Interviewer: The target is a bacterial Pleckstrin homology domain-containing protein from Microbacteriaceae.

Target sequence: MAQITRDGSDAVVTLSVFEKVEGLLASTRFSLSNVTSVEVLDDAHEQIKGWGRDFKLAGRYVPDTTAVGTFRNGEERGITLALVHSDTPRGLRIELSGEPYSRVVIGLADPETTKAEVFDD

Starting minibinder: DRVEAALARLRRRADRRSSPEDREVARKLVEQLRRLHRGGESERALLVIAHRLKAVFGGEEAAELFRDFRRLVREEARQ

Here is the predicted structure of the unmutated complex.
Amino acid sequence: MAQITRDGSDAVVTLSVFEKVEGLLASTRFSLSNVTSVEVLDDAHEQIKGWGRDFKLAGRYVPDTTAVGTFRNGEERGITLALVHSDTPRGLRIELSGEPYSRVVIGLADPETTKAEVFDD
Amino acid sequence: DRVEAALARLRRRADRRSSPEDREVARKLVEQLRRLHRGGESERALLVIAHRLKAVFGGEEAAELFRDFRRLVREEARQ
């Protein structure tokens, strides 16, 4: 399961082998100064609800259940890094400016702790 | 077609990855870039996927190669 940790002024997203292979991904790093908001999600599956095959740019999508990879933001102009698994519905939605991805949606077992440790000063 | 030629070069580099896992991921990303390019996808979408491929290659040579690829994509988008 993916994790986010802080490394100085950056957040680092570390992936499982499954996520790398199925999502066509590598570990991703973004500047904390480029984060515009971080929201705890009680149900990250709501974020991928209604995504069809046309939203997927690369990776794996199972309707309303699983999104691992690179996706369009529907009516928005951004590109989302999604790391959402069926068995981990809670997570974070991270909005970015000035990065390749405009949003990260990541399933986490303890999103409040992750938010505090990585994003809250 | 300069972007297609660049994709062919990227495919050959993907084939030379020593890790079977990295090789397969890189090959799939190059094929996805080709599909997106032929399908008329936006510059942003292409560059995000290229950013993923760059991360799989790693190293200084990858950085230079992807700066060149990014330039070609942006030049084509302006025409």

Designer: All structures and binding changes here are computational predictions, not experimental observations.

Interviewer: What does Q32E do to the binder?

Designer: Gln32, in helix 2, rests against the target's Leu57 and hydrogen-bonds to its backbone. With glutamate, computed binding drops sharply, and no reliable complex emerges. The shape is similar, but glutamate is charged and cannot donate a hydrogen bond, which may be what that backbone needs.

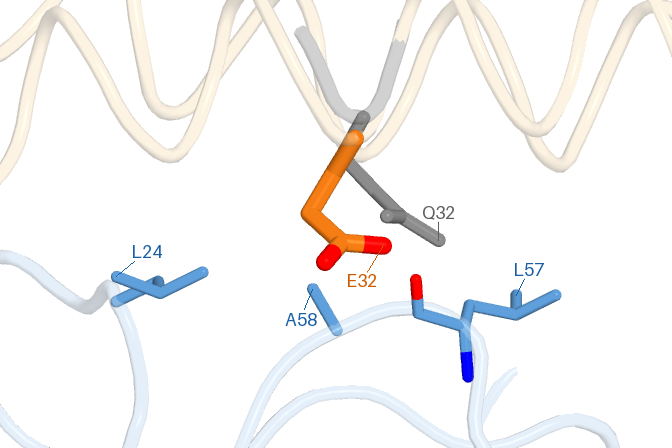
Q32E near the target's Leu24, Leu57 and Ala58, with the old side chain gray, the new one orange and target residues blue. Each close-up shows one of several predicted models, with close polar atoms joined by dashes; the text follows the consensus of the predictions, so the two can differ.

Interviewer: What about Q32V/L36Y?

Designer: Besides Gln32, this replaces Leu36, which only grazes the target's Leu57. The variant is expected to be a much weaker binder than the start, with an uncertain placement. Valine cannot make the side-chain hydrogen bond and tyrosine adds bulk; either could be responsible.

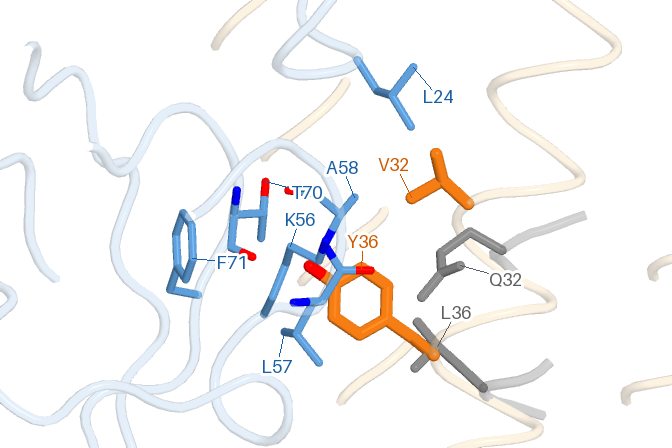
Q32V/L36Y, overlaid on the earlier pose, near the target's Lys56, Leu57 and Thr70.

Interviewer: And I49N, in helix 3?

Designer: Ile49 sits against the target's Leu57 and Thr70. Computed binding falls steeply, and the binder has no dependable position. A polar amide probably makes a poor substitute in this hydrophobic contact.

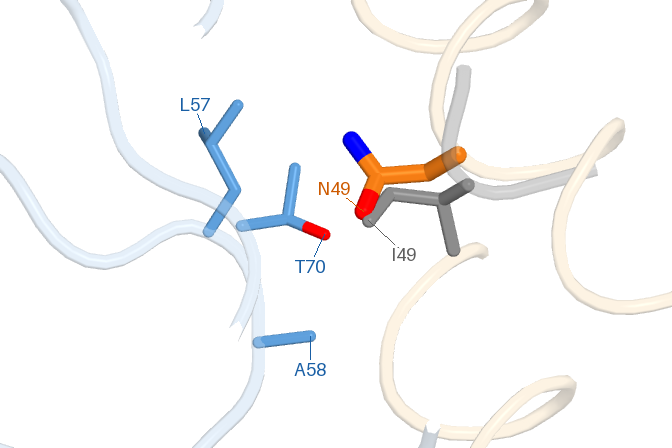
I49N, overlaid on the earlier pose, near the target's Leu57, Ala58 and Thr70.

Interviewer: How does L29A fare?

Designer: Leu29, in helix 2, meets the target's Leu24. The alanine variant is expected to be a far weaker binder. Its docking is unresolved, but alanine is likely too short to maintain the leucine-to-leucine contact.

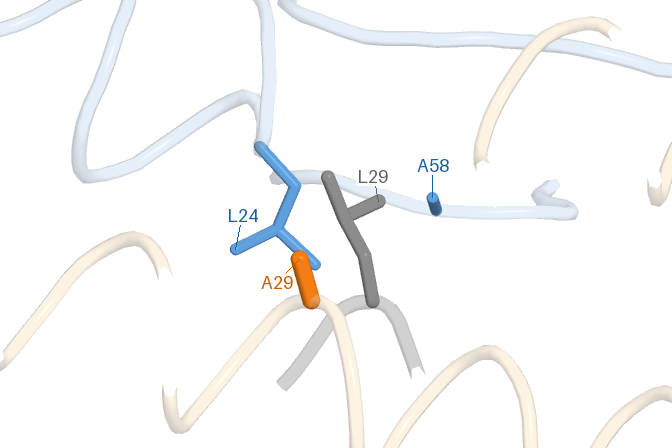
L29A beside the target's Leu24 and Ala58.

Interviewer: What happens with E21Q/I49W?

Designer: Glu21, in helix 2, touches the target's Val21, while Ile49 lies against its Leu57 and Thr70. Computed binding goes down a long way, leaving no trustworthy arrangement. Tryptophan may be too large for the space, though the lost charge at position 21 could also matter.

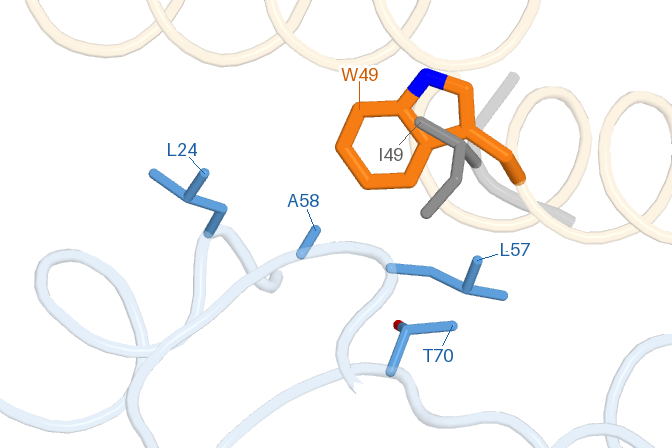
I49W, overlaid on the earlier pose, near the target's Leu24, Leu57 and Thr70.

Interviewer: And E21G/E41I?

Designer: This replaces Glu21 along with Glu41, a loop residue that forms a salt bridge with the target's Arg72. A much weaker binder is expected, and its position is unclear. Isoleucine cannot pair with arginine's charge, while glycine removes a side chain and tends to loosen helices. Both may contribute.

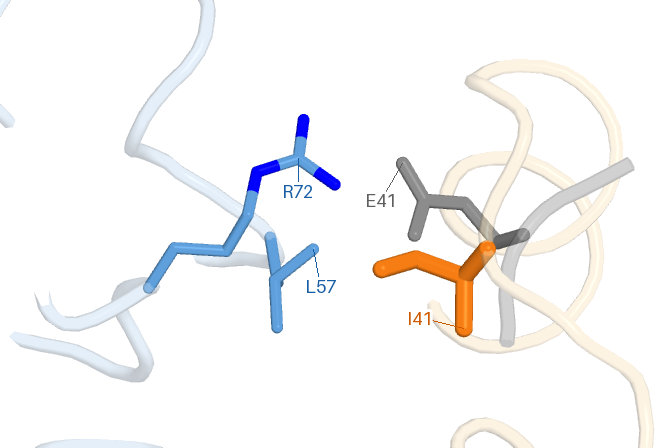
E41I, overlaid on the earlier pose, near the target's Leu57 and Arg72.

Interviewer: What does E41R/R52L do?

Designer: Glu41 supplies that salt bridge. Arg52, in helix 3, lies against the target's Leu25 and Tyr101 and hydrogen-bonds to its Thr28, Tyr101 and Ala26 backbone. Computed binding falls heavily, without a credible complex. Arg41 might repel the target's Arg72, and Leu52 has no polar group for those hydrogen bonds, but the effects cannot be separated.

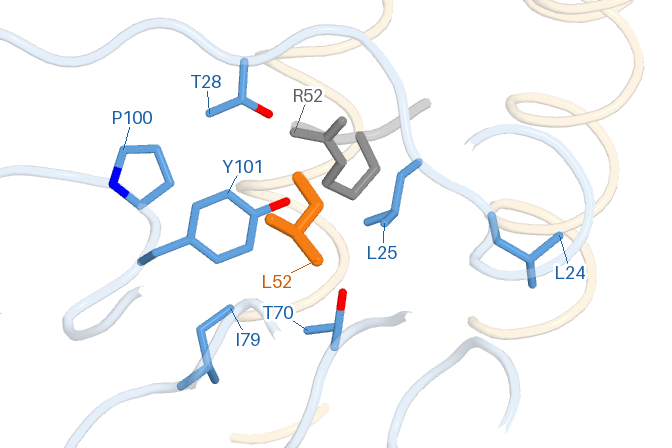
R52L among the target's Leu25, Thr28 and Tyr101.

Interviewer: How about V25I?

Designer: Val25, in helix 2, contacts the target's Val21 and Leu24. Computed binding is essentially unchanged. Isoleucine keeps both contacts and also reaches the target's Lys20, so there seems to be room for the extra carbon but little reward. Valine stays.

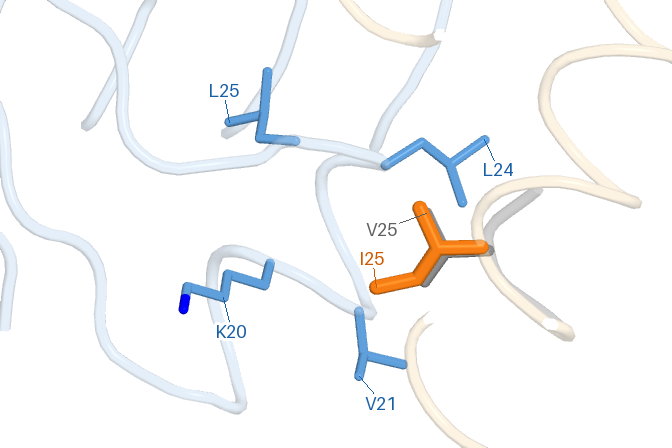
V25I beside the target's Lys20, Val21 and Leu24.

Interviewer: And L29R?

Designer: This again replaces the leucine facing the target's Leu24. It is expected to be a far weaker binder, with no settled placement. Together with the alanine result, that suggests the position needs hydrophobic bulk, which a long, charged side chain supplies poorly.

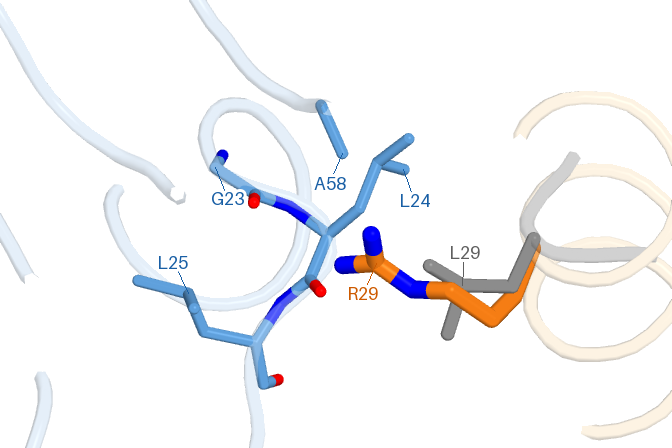
L29R, overlaid on the earlier pose, near the target's Leu24, Leu25 and Ala58.

Interviewer: What comes of E21D/E41D?

Designer: Glu21 touches the target's Val21, and Glu41 pairs with its Arg72. Computed binding goes up, making this the best design so far, and both mutations carry forward. The aspartates keep the same partners, so the contacts do not explain the gain. Shorter acids may give up less freedom on binding, but neither can be credited alone.

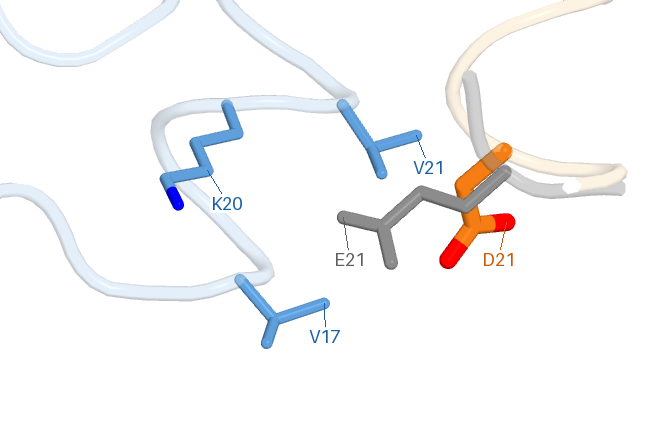
E21D near the target's Val17, Lys20 and Val21.

Interviewer: On that design, what does R52F do?

Designer: Arg52 hydrogen-bonds to the target's Ala26, Thr28 and Tyr101. Against the best design so far, computed binding plunges, and the docking becomes uncertain. Phenylalanine's rigid ring cannot form those bonds and probably leaves the target's polar groups without partners.

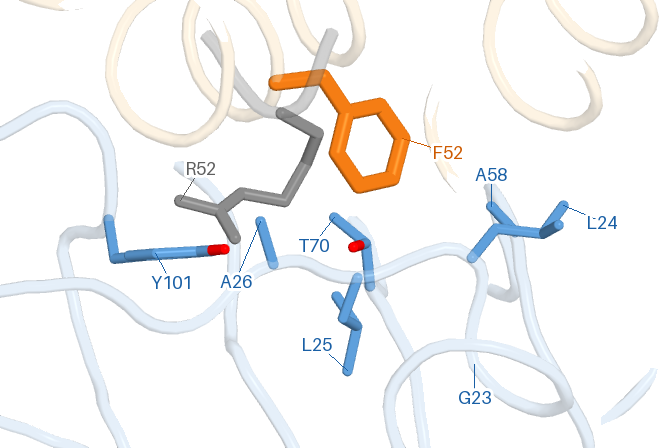
R52F among the target's Leu25, Ala26 and Tyr101.

Interviewer: And D21R?

Designer: Asp21 rests against the target's Val21. With arginine, the design is expected to be a much weaker binder, and no reliable complex forms. The target's Lys20 is nearby, so charge repulsion is plausible, as is crowding by the longer side chain.

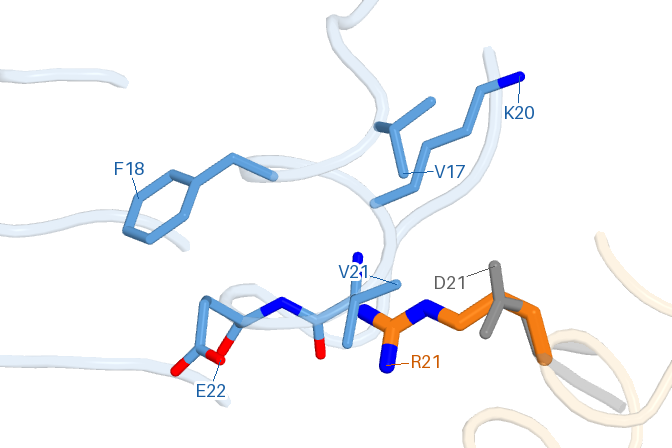
D21R, overlaid on the earlier pose, near the target's Val17, Lys20 and Val21.

Interviewer: How does Q32R/R44K turn out?

Designer: Gln32 bonds to the backbone of the target's Leu57. Arg44, in helix 3, touches the target's Gly78 and Ile79 and hydrogen-bonds to its Pro100 backbone. Computed binding goes down greatly. Yet Arg32 keeps glutamine's contacts and Lys44 loses only Gly78, which hardly explains so large a drop. The added positive charge at position 32 is one possible cause.

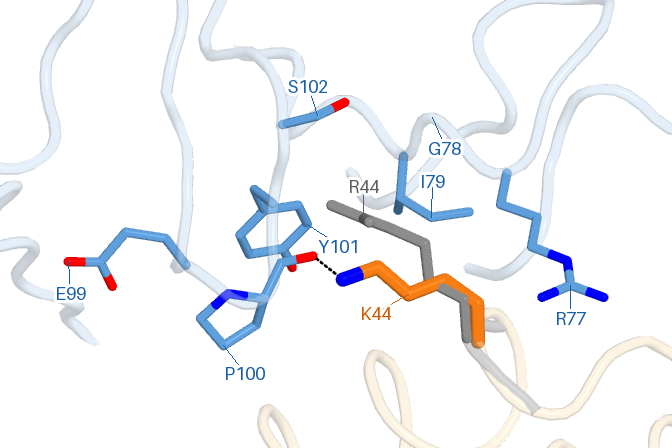
R44K near the target's Gly78, Ile79 and Pro100.

Interviewer: What about K28R/D41Y?

Designer: Lys28, in helix 2, leans on the target's Leu24, and Asp41 pairs with its Arg72. The pair gives what is expected to be a far weaker binder, with no clear placement. Losing the salt bridge is the likelier cause, although the arginine is not tested alone.

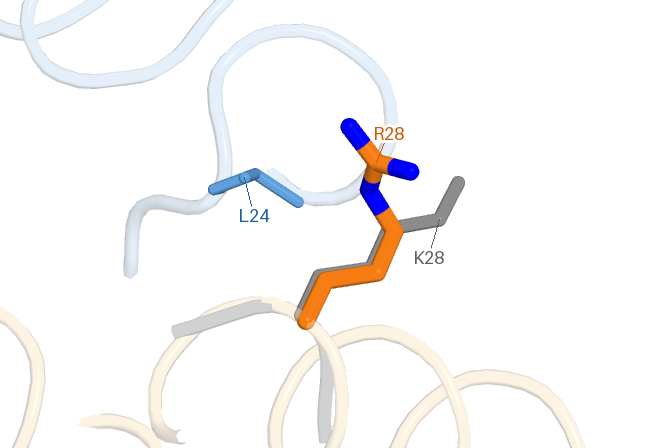
K28R, overlaid on the earlier pose, beside the target's Leu24.

Interviewer: And R52Q?

Designer: Arg52 lies against the target's Leu25 and Tyr101, with hydrogen bonds to its Ala26, Thr28 and Tyr101. Computed binding rises substantially, and Gln52 joins the best design so far. Glutamine keeps all those hydrogen bonds and the Leu25 contact, though it no longer presses against Tyr101. The site apparently suits a polar group without arginine's bulk or charge.

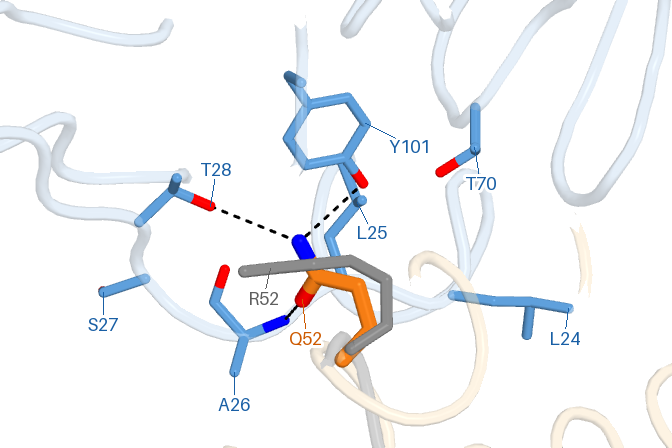
R52Q among the target's Leu25, Ala26, Thr28 and Tyr101.

Interviewer: What does R44E/F57M do from there?

Designer: Arg44 touches the target's Ile79 and bonds to its Pro100 backbone. The binder's Phe57, also in helix 3, has no lasting target contact. This variant is expected to be a stronger binder and becomes the best design so far, with both mutations kept.

Glu44 touches the target's Gly78 and Ile79, and its hydrogen bond goes to the Gly78 backbone instead. Met57 makes no steady contact, but the binder's Gln52 now rests against the target's Tyr101, and its Val56 against the target's Ala26. Helix 3 may be seated better, through either mutation or both.

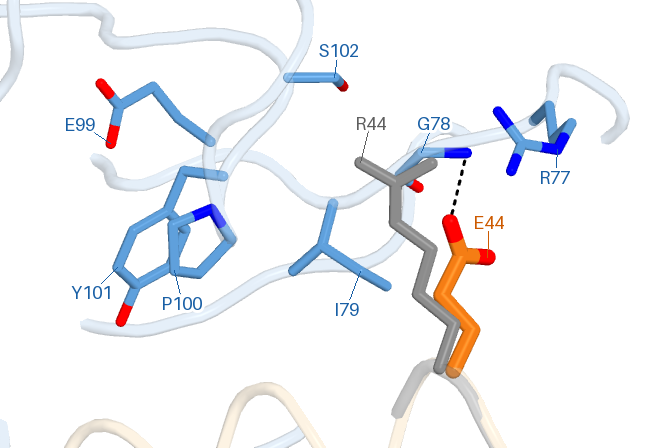
R44E near the target's Arg77, Gly78, Ile79 and Pro100.

Interviewer: How about K28I/A45I?

Designer: Lys28 contacts the target's Leu24, and Ala45, in helix 3, sits against its Leu57. Computed binding falls far below that of the best design so far, and the complex is poorly defined. Isoleucine may overfill alanine's space, or its branched shape may be a poor replacement for the flexible lysine.

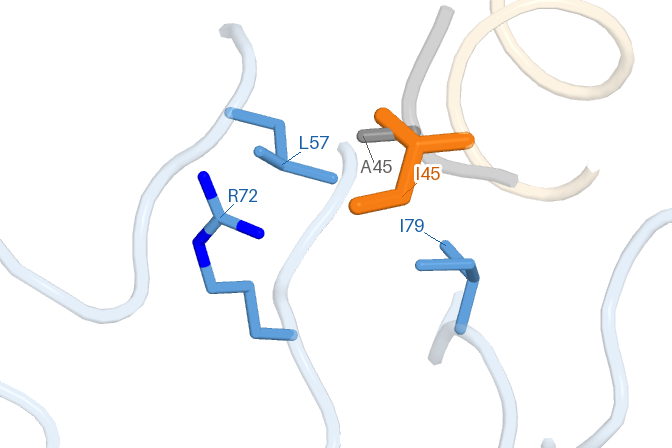
A45I near the target's Leu57, Arg72 and Ile79.

Interviewer: And V25K/E60D?

Designer: Val25 touches the target's Leu24, while Glu60, in helix 4, has no persistent target contact. A much weaker binder is expected. Lys25 still meets Leu24 and adds a hydrogen bond to the target's Leu25 backbone, and Asp60 makes no steady contact. However, the binder's Asp21, Gln52 and Val56 lose their close fit against the target's Val21, Tyr101 and Ala26, respectively. Lysine may shift the binder, though Asp60 could play a part.

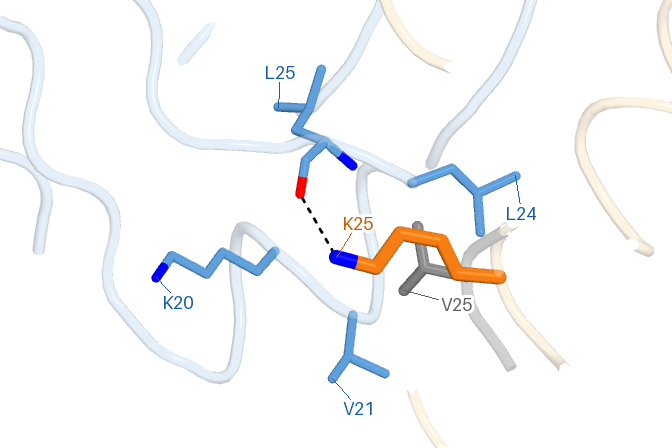
V25K near the target's Lys20, Val21, Leu24 and Leu25.

Interviewer: What happens with Q52S?

Designer: Gln52 lies against the target's Leu25 and Tyr101 and hydrogen-bonds to Tyr101 and the Ala26 backbone. Computed binding stays about level, so glutamine remains. Serine retains only the hydrogen bond to Tyr101, suggesting that a neutral polar partner for this tyrosine matters more than filling the space.

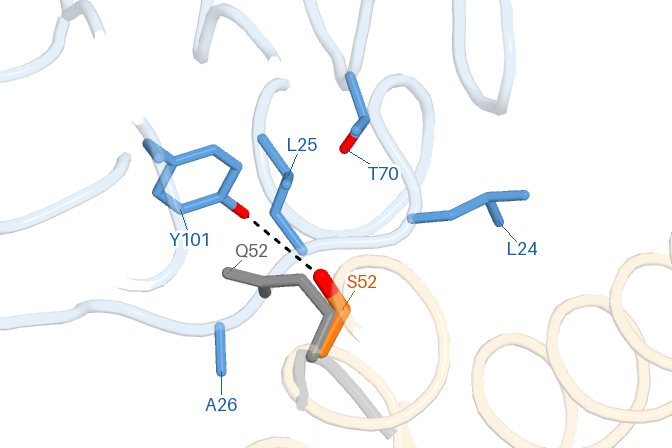
Q52S among the target's Leu25, Ala26 and Tyr101.

Interviewer: Which design is best overall?

Designer: The one carrying E21D/E41D/R44E/R52Q/F57M. It is expected to be a much stronger binder than the start, and its interface is predicted with confidence.

Final sequence: DRVEAALARLRRRADRRSSPDDREVARKLVEQLRRLHRGGDSEEALLVIAHQLKAVMGGEEAAELFRDFRRLVREEARQ

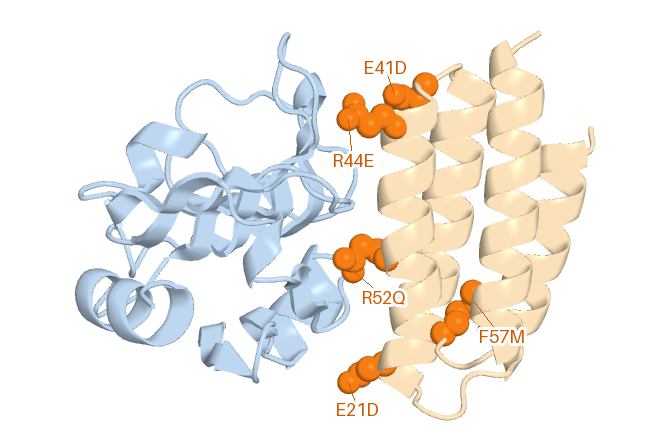
The final complex, with the target pale blue, the binder pale orange and side chains that differ from the start as orange spheres.

Interviewer: So what does this target want from a binder?

Designer: The predictions favor hydrophobic contact from helices 2 and 3. That means leucine at binder position 29 and valine or isoleucine at 25 against the target's Leu24, and isoleucine at 49 against its Leu57 and Thr70. The binder's Val48 and His51 cover the target's Pro100, though neither is varied.

Around these, the predictions favor glutamine at 32 for the target's Leu57 backbone, an acid at 41 for its Arg72, and neutral, polar glutamine or serine at 52 for its Tyr101. Aspartate at 21 and 41 and glutamate at 44 also look favorable, although each arrives with another mutation.

The predictions argue against alanine or arginine at 29, asparagine at 49, glutamate at 32, arginine at 21 and phenylalanine at 52. Paired mutations suggest, less firmly, avoiding extra bulk at 45 and 49, lysine at 25 and loss of the acid at 41. Adding contacts does not by itself raise computed binding; the match of size, charge and hydrogen bonding to each site appears to matter more.